The target is a methyltransferase domain-containing protein from Mycobacteriaceae.

Target sequence: MSRPWGRNRLKFALAGPLFEAGNRFIPGRPHDRLAQLLADQKPKRVLELCGGTGYAARLLARKSPSTRVDCLDISPEMLAVGRRYLTRAGIGTVALHEGDAAALPFGNDTFDVVMSVFGWHELPTDIRHRAIDEAIRVLRLAGQVIAIDLDPPPTARTIFET

Starting binder: MSSRSVMVTVRRIDGNQLEVIFQFSDDDDDDDDDDADDILSALSDDDRITVVAVRRLGDDKLAVTIRFDEDNLKDIMFKILDLFDR

Here is the predicted structure of the unmutated complex.
């Protein structure tokens, strides 16, 4: 039962346009760095998990027009904002999906890259591990997982060691 | 002071190896070396993991190649990606 993760969905649902605006001002511009890194690889098919309004997906699509991007988020409110931005930008290579990262609606061995930007740190551990299992399942052999999140505070780093 | 980000890239090599790249954001704060040392210690101290190669690329990137028993892939992926657990 995925009930614990519904509360995180509600937090994201209320902040869509503010989330979009804030992404442009994050220090180090991680969405742009990721989009450029991937554009240089020219992947054929990329999945973004917990993609919100699809900001990273849109940046990638602009830099690599030959790349198909599937962007999945549980929040229909965030996706509605994302659809408006895609339409405004005229981008046809990004598909938005309402779905659960722990139970992906994709077949095995489908994607070259599975990525997540700032969605990872809010997932409860059991949900995050199921999402990692699904990411492994939908990745092609020799595919890659890329995660970007805020540098954790010192106490959070001890989790890596326990 | 600063909100910084880290990018972790995990790519599977040869069934039982991973190339893991940690890239820290460019900023004025220079604690990237401490982060890299902590990461290397955690990987090296795990009995499931053999560190095959370590490459420090500039001031902001650590690339580590690790080998493991394929049965441990999921748990090792959890370890690497749990860096972001809050």
């Amino acid at each position: 039962m995925s009930r614990p993760w519904g509360r995180n969905r509600l937090k994201f649902a209320l902040a869509g346009p503010l989330f979009e605006a804030g992404n442009r001002f994050i220090p180090g511009r991680p969405h742009d760095r990721l989009a450029q890194l991937l554009a240089d690889q020219k992947p054929k098919r990329v999945l973004e998990l917990c993609g919100g309004t699809g900001y990273a997906a849109r940046l990638l699509a602009r830099k690599s027009p030959s790349t198909r991007v599937d962007c999945l988020d549980i929040s229909p409110e965030m996706l509605a904002v994302g659809r408006r931005y895609l339409t405004r930008a005229g981008i046809g290579t990004v598909a938005l999906h309402e779905g659960d990262a722990a139970a992906l609606p994709f077949g095995n061995d489908t994607f070259d890259v599975v990525m997540s930007v700032f969605g990872w740190h809010e997932l409860p551990t059991d949900i995050r591990h199921r999402a990692i299992d699904e990411a492994i399942r939908v990745l092609r052999l020799a595919g890659q997982v890329i995660a970007i999140d805020l540098d954790p505070p010192p106490t959070a780093r001890t989790i890596f060691e326990t | 002071m600063s909100s910084r980000s880290v990018m972790v890239t995990v790519r599977r090599i040869d069934g039982n190896q991973l190339e893991v790249i940690f890239q820290f954001s460019d900023d004025d704060d220079d604690d990237d070396d401490d982060d890299a040392d902590d990461i290397l210690s955690a990987l090296s101290d795990d009995d499931r993991i053999t560190v095959v190669a370590v490459r420090r690329l500039g001031d902001d990137k650590l690339a580590v190649t690790i080998r493991f028993d394929e049965d441990n892939l999921k748990d090792i992926m959890f370890k690497i990606l749990d860096l972001f657990d809050r």

Every structure and outcome here comes from computation, and none has been measured in an experiment.

Should a variant with R4I, A42R and L73I be a priority to make? No, binding is predicted to fall. The binder's loop residue R4 forms a salt bridge with target D151, and isoleucine keeps only the backbone hydrogen bond. On the first helix, A42 rests against target F160, a contact that arginine loses, while position 73 only grazes target I136 either way. Either loss could matter, and the starting design remains the parent.

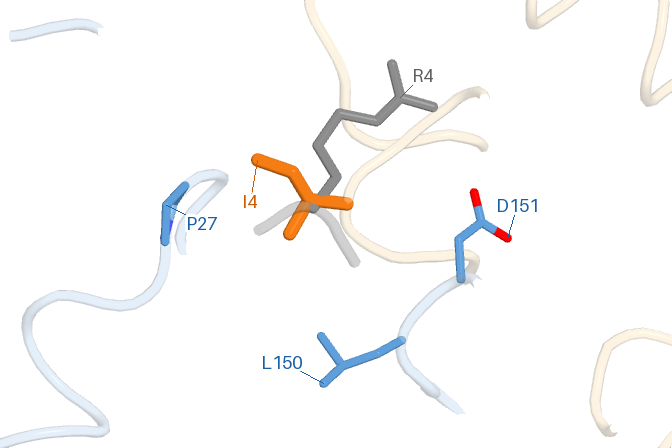
R4I beside target P27, L150 and D151, with the old side chain gray, the new one orange and target residues blue. Only one of the repeated predictions is pictured each time, with dashes for its possible hydrogen bonds; the text follows the consensus of the predictions, so the two can differ.

What do L73M, F84W and D85Y do to the interaction? Nothing notable; it is predicted to hold. In the binder's tail, W84 leaves target W120, A147 and D149 for L150. Y85 gives up a salt bridge to target R128 but lies against it, W120 and H121, and hydrogen-bonds to D149. M73 makes no lasting contact. The binder shifts, apparently trading one fit for a comparable one, and the parent stays.

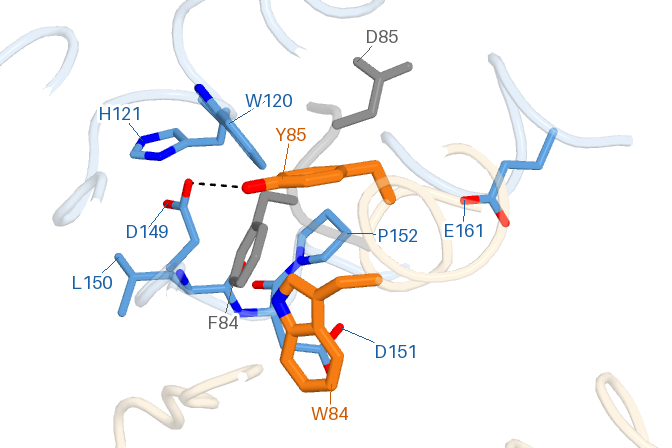
D85Y and F84W near target W120, H121, D149, L150 and D151.

Is K79W a gain, a loss or neutral for binding? A predicted loss. K79, on the second helix, only brushes target F160, and tryptophan finds no steady partner. Binder R86 also loses target H121 and L150, so the bulky ring may disturb the tail, though the direct contacts explain little. The edit is dropped.

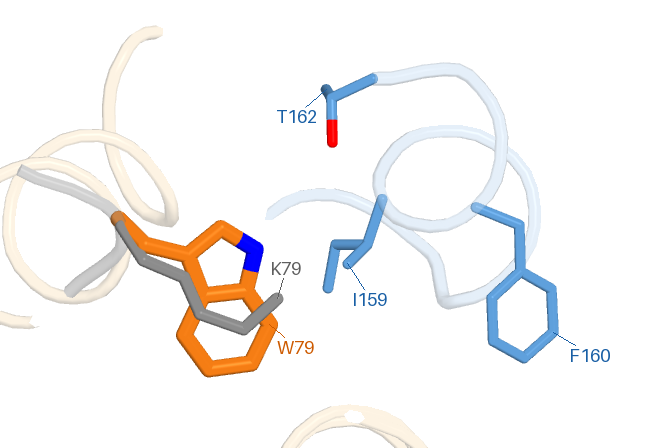
K79W with target I159, F160 and T162.

Are R4F, F78V and R86F together positive, negative or null for affinity? Null, by the prediction. F4 keeps the backbone bond to target D151 without the salt bridge, V78 still meets target H129 and I132, and F86 loses target H121 and L150. Binder K74 gains a salt bridge to target D133, which may compensate. The R4 salt bridge thus looks dispensable in this combination, and the parent is unchanged.

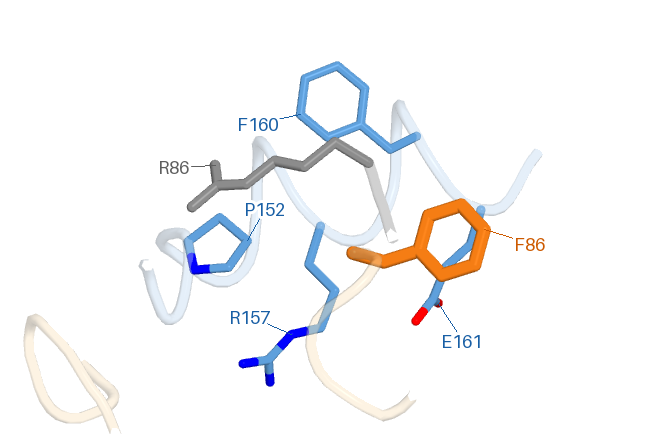
R86F near target P152, R157, F160 and E161, with the old binder laid onto the new pose.

Do T9I, R12P and D82N affect how the binder binds? They seem to: predicted binding improves. On the first strand, I9 lies against target Q144 and I146 as threonine did, offering a more hydrophobic surface. P12 reaches target L139, where arginine only skimmed A142 and G143. On the second helix, N82 exchanges a salt bridge with target R128 and contacts with H129 for hydrogen bonds to W120 and R128. Binder L73 and K74 also engage target I136 and D133. No edit can take the credit alone, and all three enter the new parent.

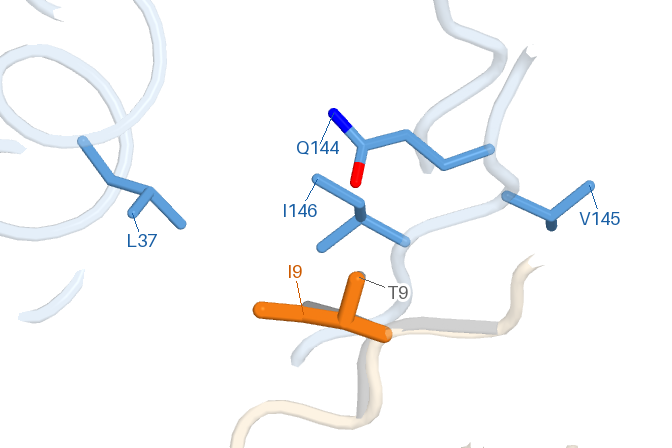
T9I beside target L37, Q144, V145 and I146.

Do R11G, L81F and F84N deserve priority? No, the variant is expected to bind less well. Binder L81 sits among target W120, I132 and V145, and the larger phenylalanine loses I132 while reaching A147. N84 gives up the ring's contact with target D151 for a backbone hydrogen bond to R157. Position 11 is marginal before and after, though glycine can loosen a strand. A poorer hydrophobic fit is one possible cause, and the parent is kept.

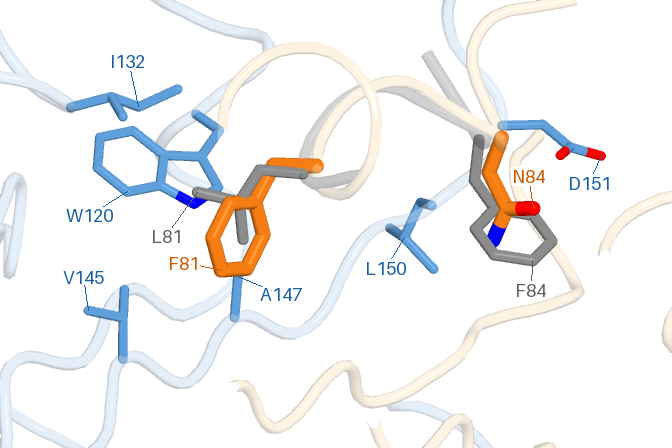
L81F and F84N among target W120, I132, V145, A147, L150 and D151.

What does S3M do to the interaction? Very little, according to the prediction. Serine in the binder's opening loop hardly reaches target P27 and L150, whereas methionine leans on L150. A contact on such a flexible end may be worth little, and the edit is not carried forward.

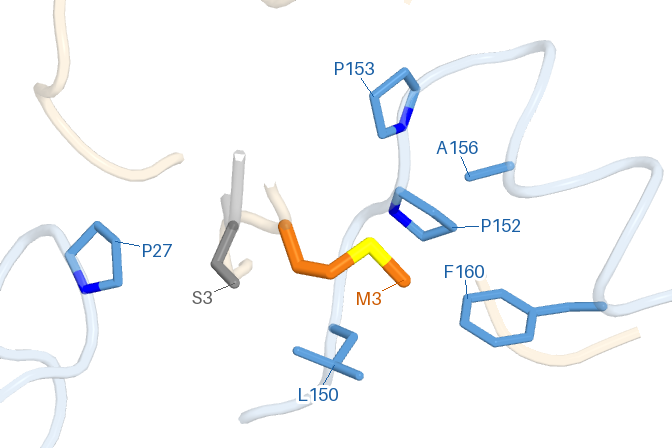
S3M near target P27, L150, P152 and P153.

Do V6T, M7F and F78R amount to a gain, a loss or neither? A large predicted loss. Binder M7 fits against target R33, L34, I146 and I148, but the rigid phenylalanine keeps only I148 and adds I159. R78 abandons target T125, R128, H129 and I132 for I136 and a salt bridge with D133. T6 adds a hydrogen bond to target H121, yet the binder shifts and R4 loses its backbone bond to target D151. Disturbing the strand and helix together probably outweighs the new polar bonds. The parent stands.

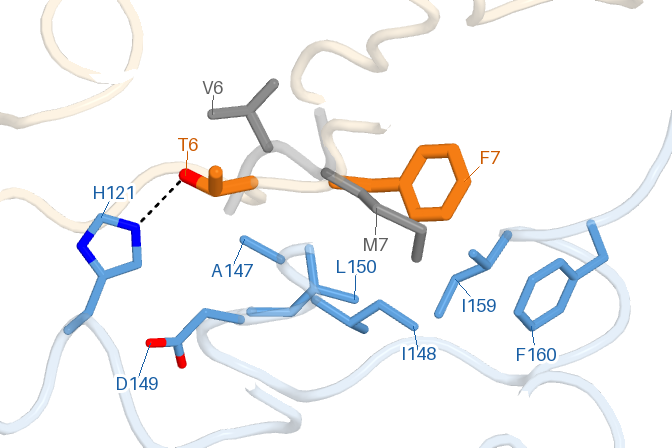
M7F and V6T near target H121, I148, D149 and I159, with the old binder laid onto the new pose.

How do S5T, I9T and N82T rate for affinity? Most likely null, as computed. T5 keeps serine's contacts with target P30 and F118, and T9 keeps Q144 and I146. T82 loses the hydrogen bonds to target W120 and R128. Neither I9 nor N82 therefore looks essential to the earlier gain, although this does not isolate P12. The parent keeps both.

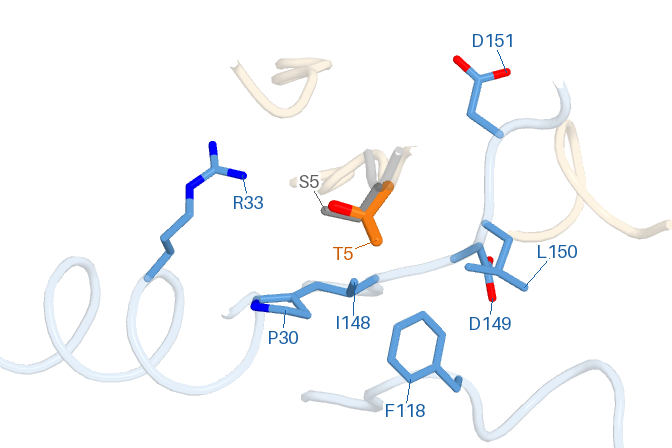
S5T with target P30, R33, F118 and I148.

Do D35F, M77F and F84V change binding? They appear to: it weakens in the prediction. F35 replaces an acid lying close to target D151 with a ring that touches it, and F77 adds target I132 to methionine's I136 and V145. Both look helpful, but V84 loses its contact with target D151. The lost ring at 84 or crowding at 77 could be responsible, and the edits are set aside.

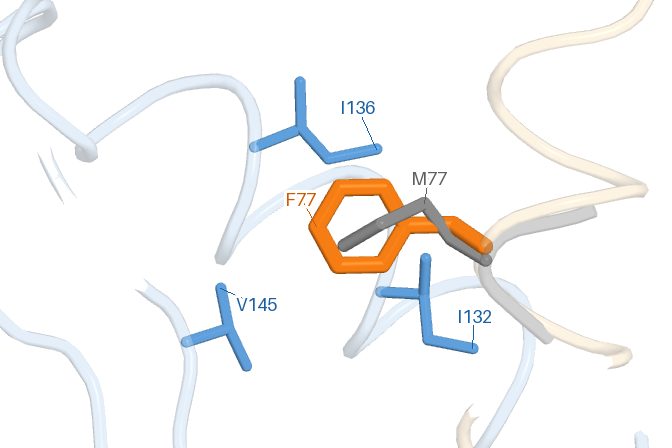
M77F against target I132, I136 and V145.

Is S25F worth prioritizing? Yes, binding is predicted to rise. Serine in this binder loop scarcely reaches target R33, while phenylalanine spreads across G28, P30 and R33. A flat ring suits the exposed backbone of glycine, the ring of proline and the long side chain of arginine, so it probably covers surface that serine left open. This single edit earns the gain and joins the parent.

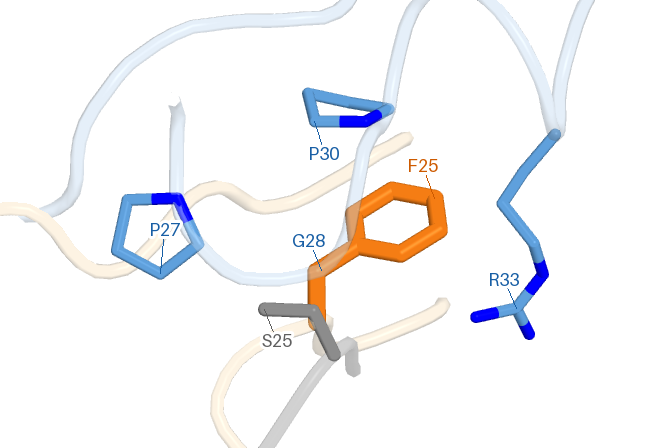
S25F beside target P27, G28, P30 and R33.

What happens to the interaction with S3A? It is expected to hold. A glancing contact with target L150 gives way to an equally faint one with D151. As with methionine, binder position 3 seems to matter little, and serine stays.

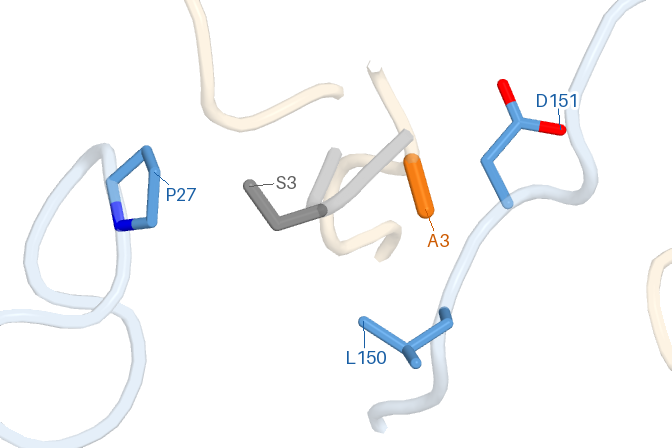
S3A near target P27, L150 and D151.

Would you call M7I, F25I and F84I a gain, a loss or neutral? The prediction is a loss. Shorter and branched, I7 keeps target L34 and I148 but loses L37 and I146. I25 touches the same target residues as phenylalanine, perhaps less fully, and I84 moves from target D151 to A147 and D149. Binder R4 also loses its salt bridge. Methionine's reach may matter, but the edits cannot be separated, and none is kept.

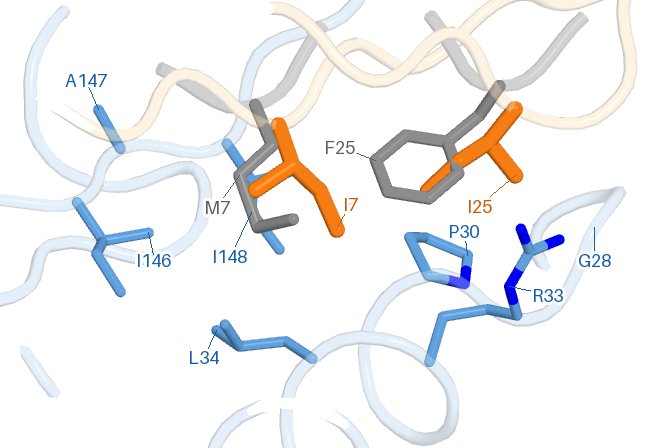
M7I and F25I with target G28, P30, R33, L34, I146 and I148.

Is V10I positive, negative or null for affinity? Probably null, going by the prediction. This binder strand residue hydrogen-bonds to target V145 through its backbone, which isoleucine does equally well. Binder F78 and L81 lose contact with target R128 and V145, respectively, at no evident cost. The parent retains valine.

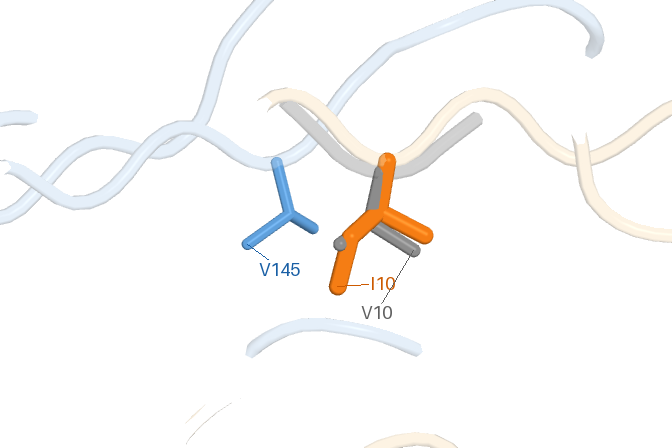
V10I next to target V145.

Do R11Q, Q23E and F78L affect binding? They don't appear to in the prediction. Q11 hydrogen-bonds to target A142 and Q144, E23 on the second strand forms a salt bridge with target R33, and L78 trades target T125 for W120. However, binder K61 now sits near the like-charged target R33, and binder S5, I9 and L81 lose some contact. Exposed polar bonds also compete with water, which may limit their value. The parent carries on unchanged.

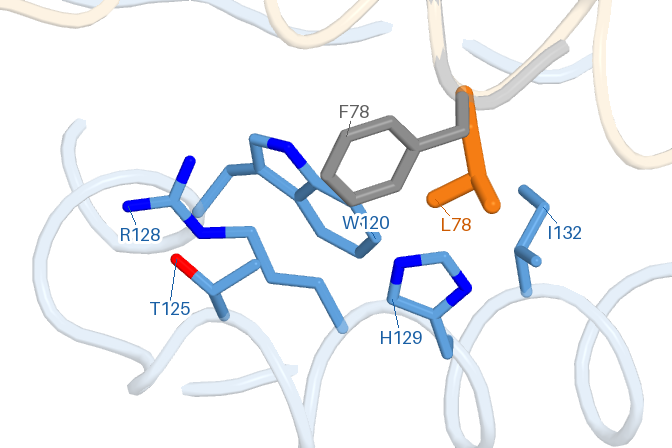
F78L among target W120, T125, R128, H129 and I132.

Should K74P move up the list to make? There is no particular reason; predicted binding is unchanged. On the second helix, proline gives up lysine's salt bridge with target D133 and touches I136, while binder R86 gains a salt bridge to target D151. The bond to D133 seems replaceable, but the parent keeps lysine.

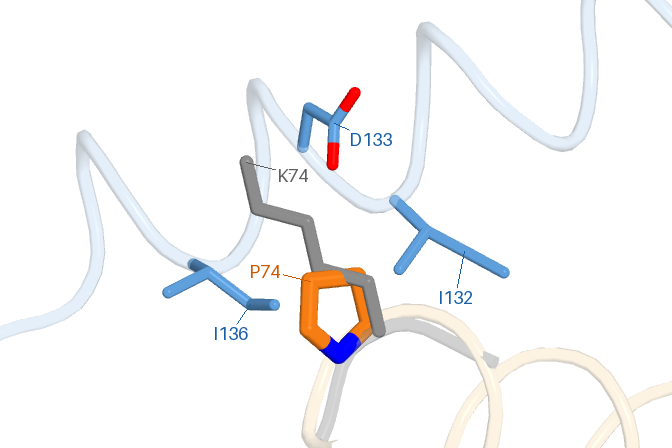
K74P with target I132, D133 and I136.

What does F78L do to the interaction by itself? Nothing notable is predicted. Leucine keeps target R128, H129 and I132 and again swaps T125 for W120. Binder K74 and M77 take up contact with target I132 as L81 lets it go. This site appears to accept a hydrophobic side chain without a ring, and F78 stays in the parent.

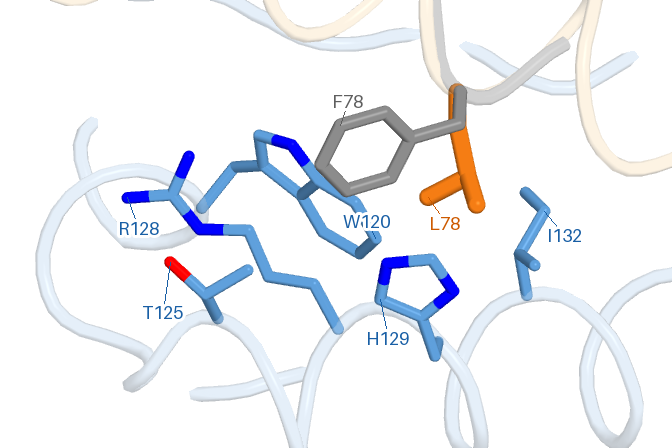
F78L alone, with target W120, T125, R128, H129 and I132.

Are M1D, D38G and N82S a gain, a loss or neutral? Neutral, as modelled. Binder positions 1 and 38 have no steady partner before or after. S82 keeps the hydrogen bond to target R128 and loses the one to W120, which again seems optional. These edits are not adopted.

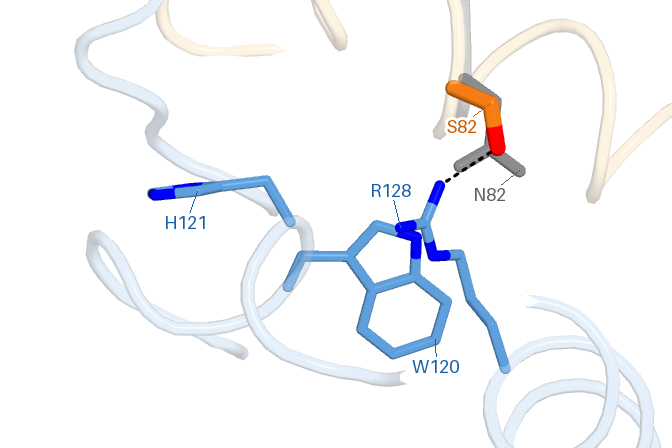
N82S near target W120, H121 and R128.

The best design overall carries T9I, R12P, S25F and D82N, and is predicted to bind far better than the starting design.

Final binder: MSSRSVMVIVRPIDGNQLEVIFQFFDDDDDDDDDDADDILSALSDDDRITVVAVRRLGDDKLAVTIRFDEDNLKDIMFKILNLFDR

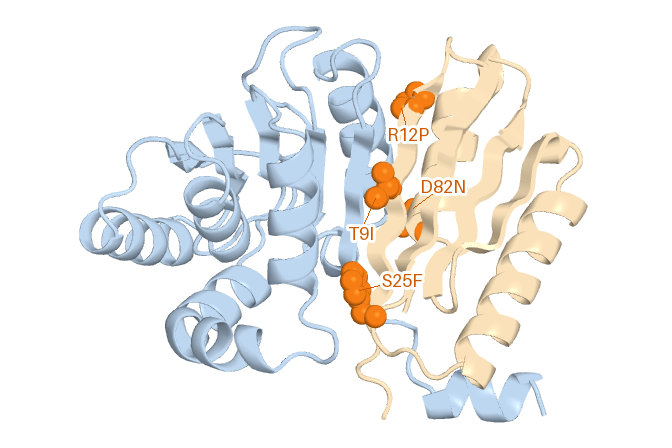
The whole final complex, with the target pale blue, the binder pale orange and the side chains that differ from the start as orange spheres.

The predictions favor a binder that pairs a strand with the target's, using the backbones of binder residues 4, 6, 8 and 10 against target D151, D149, A147 and V145. Along that strand, they favor flexible methionine at 7 against target L34, L37, I146 and I148, and accept isoleucine or threonine at 9. Proline at 12, by target L139, belongs to an improved combination. The clearest single gain is an aromatic ring at binder 25, over target G28, P30 and R33.

On the second helix, the predictions favor hydrophobic M77, F78 or L78, and L81 across target W120, I132, I136 and V145, with a small polar residue at 82 near target R128. In the tail they lean toward an aromatic residue at 84, since every variant without one fares worse, always alongside other edits. They disfavor tryptophan at 79 and, with the same caveat about combined edits, phenylalanine or isoleucine at 7, arginine at 78, and phenylalanine at 77 or 81. Extra polar bonds at the rim and changes at position 3 bring no predicted gain.